The target is a RES domain protein from Acidobacteriaceae.

Target sequence: MVDILWRISNYDTLDGLGGERADGRWHTAERGKRIAYLAESPALAILETLVNLKGSADLLPDTFQLLEIVMEREIAIGEAPKLASGWESALTRTQAIGDKWLLGRESALLKVPAAVAPYSFNYLLNPLAPDAGHLKVRRAERVAYDRRLFRLLSR

Starting minibinder: GLSDKEYEEIFEEVYKANKGLQKKFDKLKTFEKKKYFVQSLLKRSGGDLKKATKKDLRNAYFDAFDI

A model of the two together, with the target as the first chain:
């Protein structure tokens, strides 16, 4: 069972306001929709950030803010349904799963597989779910990217 | 605040002023991402785009993709 979740963001809140601004793998953008993407580990959060910038290494900031997120009280965690092979490229399907979960407000967190790495999981946060306030940002730390990541992305 | 048209005008000014970054800025495909990029850039530059640094541009771009 995961005890600590991780997010990279310049803002140290869990309000999920980015969810109405842009589509993600597990949601479609809609006014009033709140969602935040949390990773099971800092390494996964870093990988997700790098792939989300879509090869724009020239615009990658020199540092990132790493959020350490703790469950201060019991919180409901759902699990995504089992997905067929090839799900990583079936965005309509994964978005439908996330959108249905958001609408139902059944749990504050939904455990989903990470597309970027096998045996790895992200946790979707619905800030509008009843027990979402049990999650707290315990620490926000400004960290430098390893310089080798810039060299790798520049190729 | 600024109107949607004013946000569009500001984005175009930043776009034209940074020719080497236009391919990257093209990845801000929706008006909502462009608007948020401009809002973030203005906040980080203290409301004065003449004072915006390359670091400000990088962070504003990152913010536009932050979900």
């Amino acid at each position: 069972m995961v005890d600590i979740l991780w997010r990279i963001s310049n803002y140290d809140t869990l309000d999920g306001l980015g969810g109405e601004r842009a589509d993600g793998r597990w949601h479609t953008a809609e006014r009033g929709k709140r969602i935040a993407y949390l990773a099971e580990s800092p390494a996964l959060a870093i990988l997700e950030t790098l792939v989300n910038l879509k090869g724009s290494a020239d615009l990658l900031p020199d540092t990132f803010q790493l959020l350490e997120i703790v469950m201060e009280r019991e919180i409901a965690i759902g699990e995504a349904p089992k997905l067929a092979s090839g799900w990583e490229s079936a965005l309509t399907r994964t978005q439908a799963i996330g959108d249905k979960w958001l609408l139902g407000r059944e749990s504050a967190l939904l455990k989903v597989p990470a597309a970027v790495a096998p045996y790895s999981f992200n946790y979707l946060l619905n800030p509008l779910a009843p027990d979402a306030g049990h999650l707290k940002v315990r620490r926000a730390e400004r960290v430098a990217y390893d310089r080798r990541l810039f060299r790798l992305l520049s190729r | 605040g600024l109107s949607d048209k004013e946000y569009e005008e500001i984005f175009e000014e930043v776009y034209k002023a940074n020719k080497g970054l236009q391919k990257k800025f093209d990845k801000l495909k929706t008006f909502e991402k462009k608007k948020y990029f401009v809002q973030s850039l203005l906040k980080r530059s203290g409301g004065d785009l003449k004072k915006a640094t390359k670091k400000d541009l990088r962070n504003a771009y990152f913010d536009a993709f932050d979900i």

All structures and binding changes described here are computational predictions, not laboratory observations.

## Trial 1: Lys24Glu

Q: Suppose someone swaps Lys24Glu into the binder's second helix. Is that a predicted upgrade for binding?

A: Yes, an upgrade, and it becomes the running best. Lys24 forms a salt bridge with target Asp58. Glu24 gives that up but still rests against target Ser56 and Leu59, while binder Phe65 loses a backbone hydrogen bond to target Asn52. These contacts don't explain the gain.

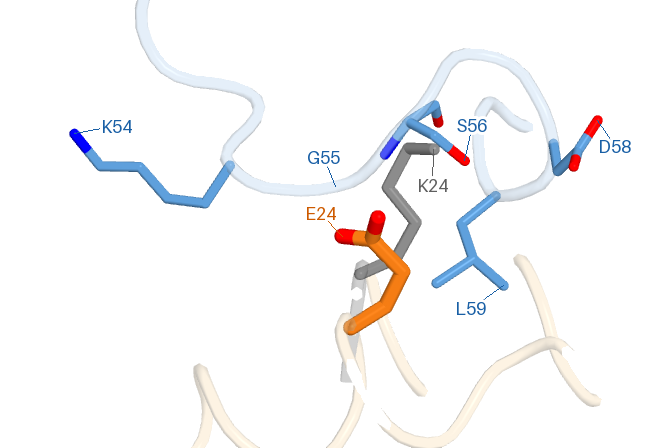
Lys24Glu, with the old side chain gray, the new one orange, and target residues including Ser56, Asp58 and Leu59 blue. Each close-up shows one of several predicted models, with close polar atoms joined by dashes; the description keeps to bonds found in a majority of the models.

## Trial 2: Tyr61Met/Ile67Asp

Q: With Tyr61Met/Ile67Asp, is the binder expected to hold the target more firmly?

A: No, far less firmly. In the running best, Tyr61 in the fourth helix touches target Leu59, and the terminal Ile67 meets target Gly18 and Tyr37. The variant cannot be placed reliably on the target. Lost hydrophobic packing is a plausible cause, but either replacement could be responsible.

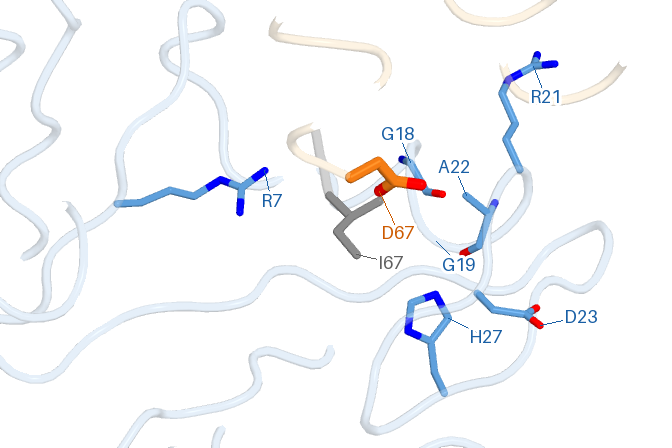
Ile67Asp, shown with target Arg7, Gly18 and His27.

## Trial 3: Lys33Leu

Q: How does Lys33Leu rank against the running best in predicted binding?

A: Above it, so Leu33 is carried forward. This third-helix position trades contact with target Ala22 for target Arg21, which also gains a hydrogen bond to the backbone of binder Ala64. Leucine may suit the arginine's hydrocarbon stem better than another positive residue does. The gain comes despite lost polar contacts with target Asp62 and Tyr11.

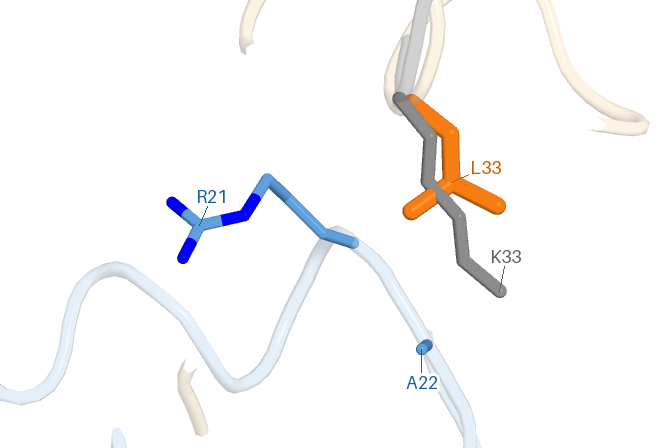
Lys33Leu beside target Arg21 and Ala22.

## Trial 4: Asn59Thr

Q: Is the Asn59Thr variant predicted to bind the target worse?

A: No, about equally, and the running best keeps Asn59. From the fourth helix, asparagine hydrogen-bonds to target Asn10 and lies against target Pro61, whereas threonine only grazes them. That bond may matter little, or shifts elsewhere may compensate, including a restored salt bridge between binder Arg58 and target Asp62.

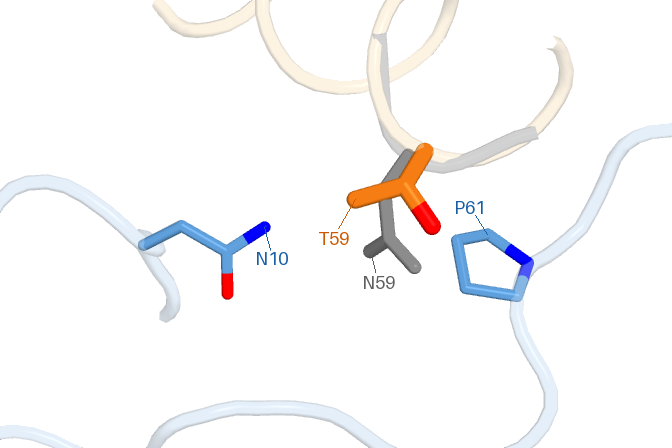
Asn59Thr with target Asn10 and Pro61.

## Trial 5: Glu24Gln

Q: Does Glu24Gln strengthen modelled binding?

A: No, binding gets weaker, so Glu24 stays. Both side chains hydrogen-bond to target Ser56 and touch target Gly55 and Leu59, but glutamine loses the packing against that serine. Since glutamate outranks both its neutral counterpart and lysine, negative charge seems to help here.

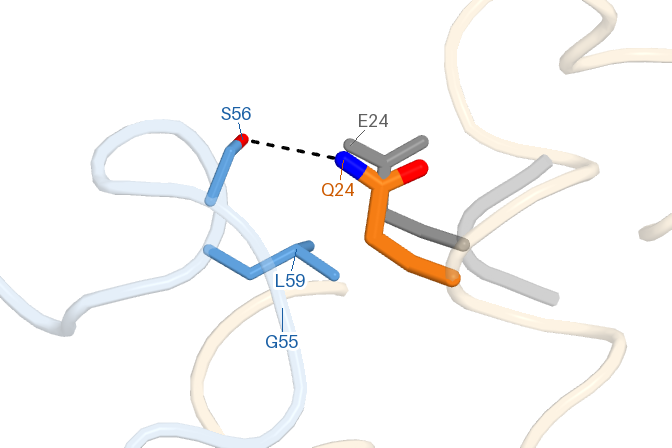
Glu24Gln near target Gly55, Ser56 and Leu59.

## Trial 6: Arg58His

Q: Can you tell me whether Arg58His damages the interface?

A: Yes, predicted binding suffers badly. In the fourth helix, His58 keeps arginine's hydrogen bond to the backbone of target Asp58 and its contact with target Leu59, but no longer reaches target Pro61. Binder Asp66 also loses some contacts. Histidine is shorter and mostly neutral, so reach, charge or both may matter beside this acidic stretch of the target.

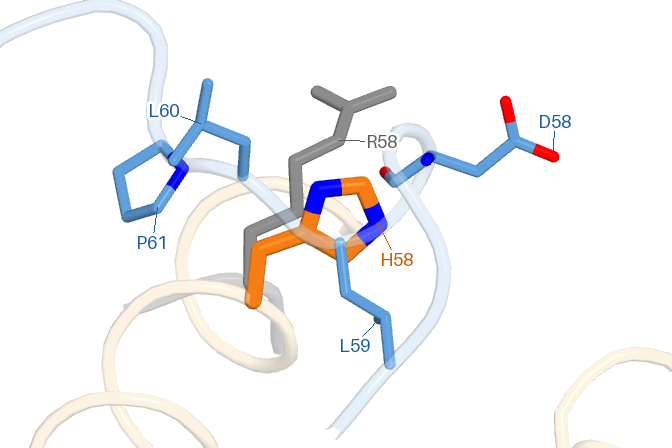
Arg58His alongside target Asp58, Leu59, Leu60 and Pro61.

## Trial 7: Asn59Ser/Asp63Phe

Q: Suppose Asn59Ser/Asp63Phe goes into the fourth helix. Would that upgrade computed binding?

A: No, it is a large downgrade. Both original residues hydrogen-bond to target Asn10, and binder Asp63 also leans on target Tyr11. No dependable bound structure emerges for the variant. Phenylalanine's bulky ring cannot supply aspartate's hydrogen bond, which may hurt, though its effect is not separated from serine's.

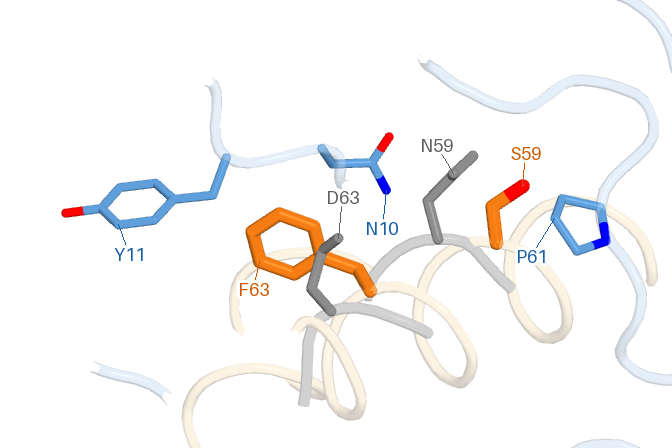
Asn59Ser/Asp63Phe with target Asn10, Tyr11 and Pro61.

## Trial 8: Tyr61Asn/Asp63Ile

Q: Given Tyr61Asn/Asp63Ile, would the binder be expected to grip more firmly?

A: No, much less firmly. Binder Tyr61 spreads across target Lys54, Gly55 and Leu59, while binder Asp63 bonds to target Asn10. The pair removes both a broad aromatic surface and a polar partner, and either loss could matter. How the variant would sit on the target is uncertain.

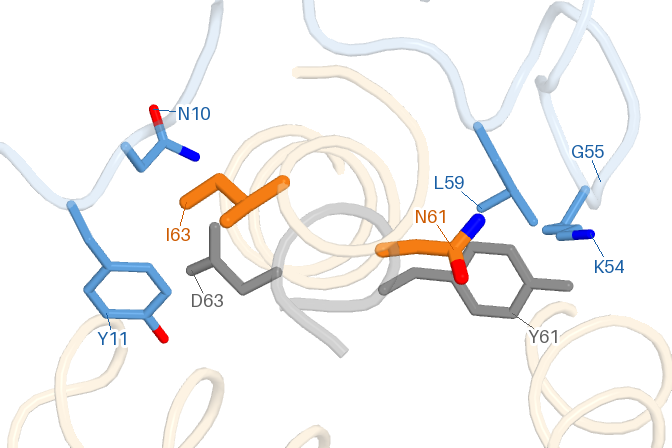
Tyr61Asn/Asp63Ile laid onto the earlier design's pose, with target Asn10, Tyr11, Lys54, Gly55 and Leu59.

## Trial 9: Asp66Ser

Q: Where does Asp66Ser stand against the running best in predicted binding?

A: Far below it. Asp66, in the binder's tail, makes a salt bridge with target Arg7 and a hydrogen bond with target Ser9. With serine, no convincing binding arrangement is found. This lone replacement shows that the prediction depends on aspartate, probably because a short, neutral side chain cannot pair with the arginine's charge.

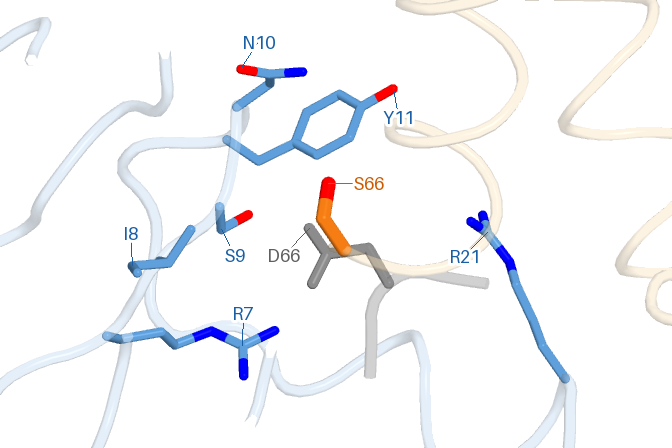
Asp66Ser with target Arg7, Ser9 and Arg21.

## Trial 10: Gly1Met/Lys27Ile

Q: Should we expect Gly1Met/Lys27Ile to bind worse?

A: No, the prediction is about equal, and neither replacement is kept. Binder position 1 has no lasting contact with the target either way. In the second helix, Lys27 hydrogen-bonds to the backbone of target Lys54, whereas Ile27 just brushes that loop. The bond appears dispensable.

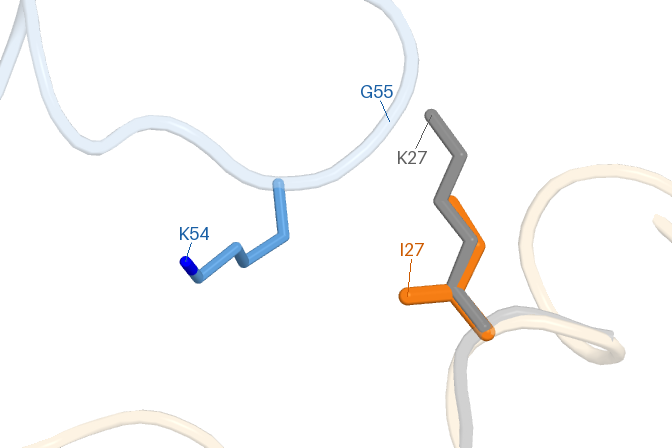
Lys27Ile next to target Lys54 and Gly55.

## Trial 11: Thr30Asp/Phe62Met

Q: Does Thr30Asp/Phe62Met strengthen predicted binding?

A: No, it becomes far weaker. Thr30, in a binder loop, only skims target Arg21, while Phe62 in the fourth helix sits against target Thr49 and Pro61. The variant's placement is too uncertain to read new contacts. Losing the aromatic ring is a reasonable suspect, but the trial doesn't isolate it.

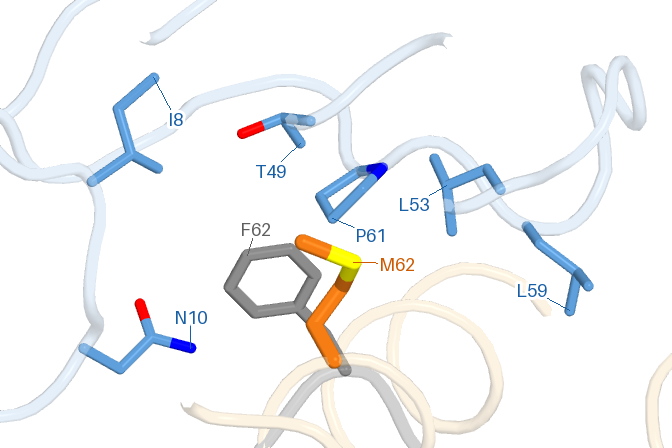
Phe62Met with target Ile8, Thr49, Leu53 and Pro61.

## Trial 12: Phe65Lys/Ile67Gln

Q: Can you say whether Phe65Lys/Ile67Gln harms the interface?

A: Yes, modelled binding suffers greatly. Phe65, at the end of the fourth helix, rests on target Lys54, whereas Lys65 makes only glancing contact with target Asn52 and Leu53. Binder Gln67 keeps the backbone hydrogen bond to target Arg7 but shifts from target Gly18 to Tyr37. Binder Lys27 and Tyr61 also let go of target Lys54, suggesting a loosened hold on that loop, perhaps from the added positive charge.

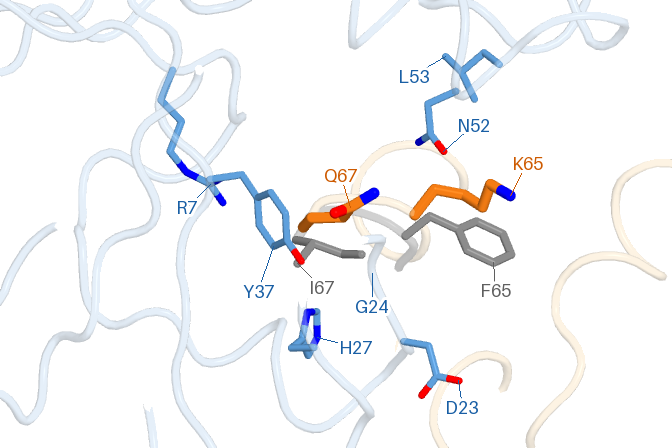
Phe65Lys/Ile67Gln with target Arg7, Tyr37, Asn52 and Leu53.

## Trial 13: Ile67Val

Q: Suppose someone swaps in Ile67Val. Is that an upgrade for predicted binding?

A: No, more of a wash, and the running best is unchanged. Valine preserves the backbone hydrogen bond to target Arg7 and the contact with target Gly18, and also touches target Tyr37. A slightly smaller branched hydrophobic residue apparently does the same job.

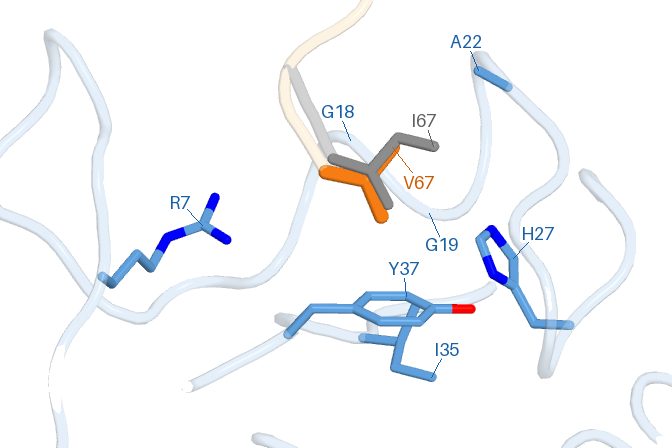
Ile67Val among target Arg7, Gly18 and Tyr37.

## Trial 14: Asn59Asp/Tyr61Gly

Q: With Asn59Asp/Tyr61Gly, is the binder predicted to hold on more firmly?

A: No, far less firmly. Aspartate puts a charge where binder Asn59 meets target Asn10 and Pro61. Glycine removes the ring covering target Lys54, Gly55 and Leu59, and also tends to destabilize helices. No trustworthy complex results. Every replacement of binder Tyr61 so far accompanies a large loss, though always alongside another change.

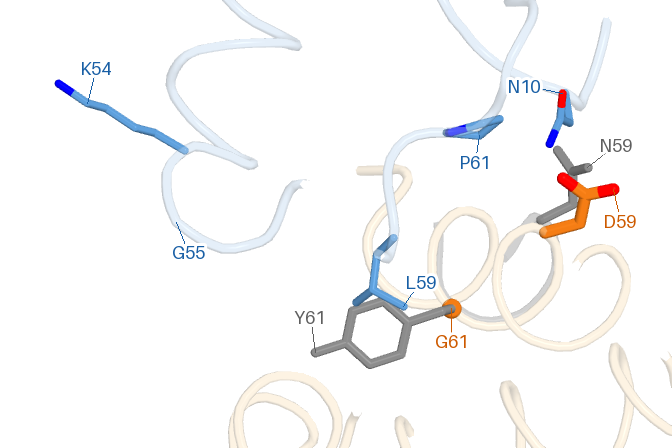
Asn59Asp/Tyr61Gly with target Asn10, Lys54, Gly55, Leu59 and Pro61.

## Trial 15: Lys55Glu/Arg58Lys

Q: How should Lys55Glu/Arg58Lys be ranked against the running best in computed binding?

A: Above it, and both fourth-helix replacements are carried forward. Lys55 has no consistent target contact, but Glu55 touches target Pro61 and Asp62 and hydrogen-bonds to the latter's backbone, despite the neighboring negative charges. Lys58 loses arginine's bond to the backbone of target Asp58 but lies along target Leu59, Leu60 and Pro61. Broader coverage of this stretch may explain the gain, which cannot be assigned to either replacement alone.

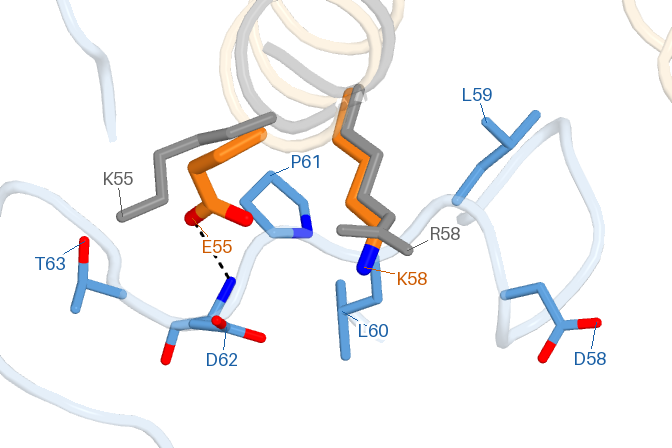
Lys55Glu/Arg58Lys along target residues Asp58 through Thr63.

## Trial 16: Tyr36Ala/Ile67Val

Q: Is the Tyr36Ala/Ile67Val variant expected to bind worse?

A: No, better, and it becomes the running best. In the third helix, Ala36 still touches target Arg21, as tyrosine does. Val67 trades target Gly18 for His27 and adds a backbone-to-backbone hydrogen bond with target Tyr37, while binder Asp66 loses its backbone bond to target Arg21. Ile67Val alone is neutral in trial 13, which points toward Ala36 or the combination, although the background has since changed.

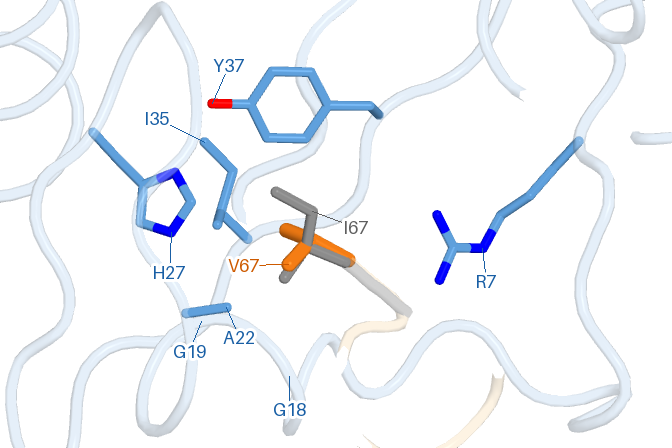
Ile67Val with target Arg7, Gly18, His27 and Tyr37.

## Trial 17: Glu24Leu/Lys58Met

Q: Does Glu24Leu/Lys58Met strengthen the predicted binding?

A: No, it gets much weaker. Leu24 retains contact with target Leu59 but loses glutamate's hydrogen bonds to target Ser56. Met58 keeps target Leu59 and Pro61 but drops Leu60, and binder Lys27 and Tyr61 lose their contacts with target Lys54. The result fits a preference for charged residues at both replaced positions, without showing which matters more.

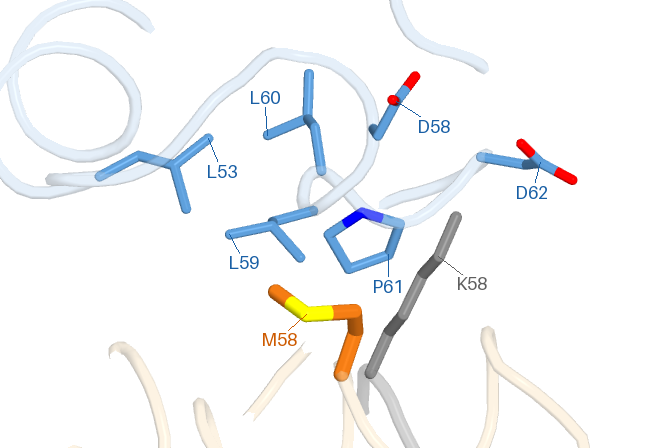
Lys58Met near target Asp58, Leu59, Leu60, Pro61 and Asp62.

## Trial 18: Phe62Pro

Q: Can you tell me whether Phe62Pro damages the interface?

A: Yes, binding is predicted to suffer severely. In the running best, Phe62 nestles against target Ile8, while the proline variant finds no reliable fit. Proline both removes the aromatic ring and interrupts helical hydrogen bonding, so it may distort the helix that carries much of the interface.

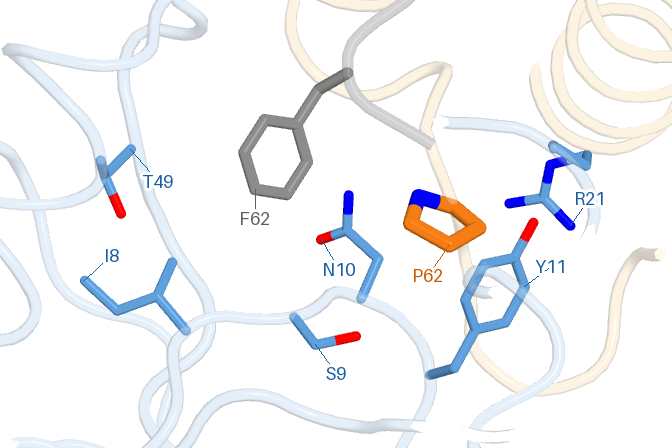
Phe62Pro laid onto the earlier design's pose, with target Ile8, Asn10 and Thr49.

## What this target wants from a binder

The overall best is the trial 16 design, carrying Lys24Glu/Lys33Leu/Tyr36Ala/Lys55Glu/Arg58Lys/Ile67Val. Its predicted binding ranks far above the starting design's, and its interface is modelled with confidence.

Final minibinder: GLSDKEYEEIFEEVYKANKGLQKEFDKLKTFELKKAFVQSLLKRSGGDLKKATKEDLKNAYFDAFDV

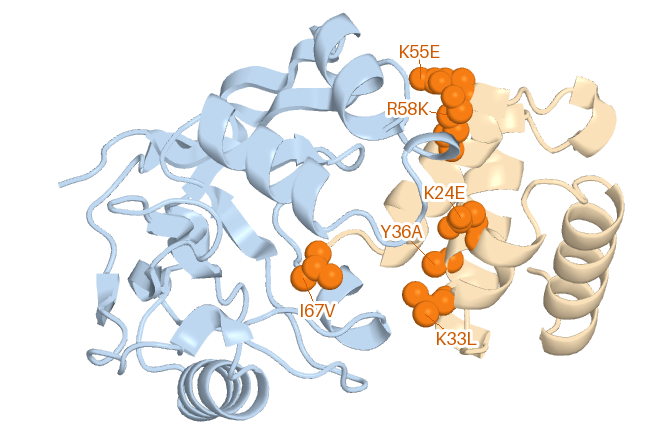
The whole final complex, with the target pale blue, the binder pale orange and side chains that differ from the start as orange spheres.

The predictions favor an interface built on the binder's fourth helix and tail. Single replacements give the clearest support for Asp66 facing target Arg7 and Ser9 and, in the second helix, Glu24 beside target Ser56. Binder position 58 appears to want a long, positive side chain, arginine or lysine, along target Leu59 to Pro61.

They also favor keeping the binder's aromatic Tyr61 and Phe65 against the target loop around Lys54, its Phe62 near target Ile8, and its Asp63 bonded to target Asn10, though this evidence comes mostly from paired replacements. Opposite target Arg21, leucine suits binder position 33. Binder Ala36 and Glu55 each belong to a favorable pair, and either valine or isoleucine serves at position 67. Binder positions 1, 27 and 59 tolerate some change.

The changes to avoid, by these predictions, are neutralizing the binder's Glu24 or Asp66, putting histidine at 58 or proline at 62 and, less certainly, stripping aromatic rings from the fourth helix or making position 63 hydrophobic or position 67 polar.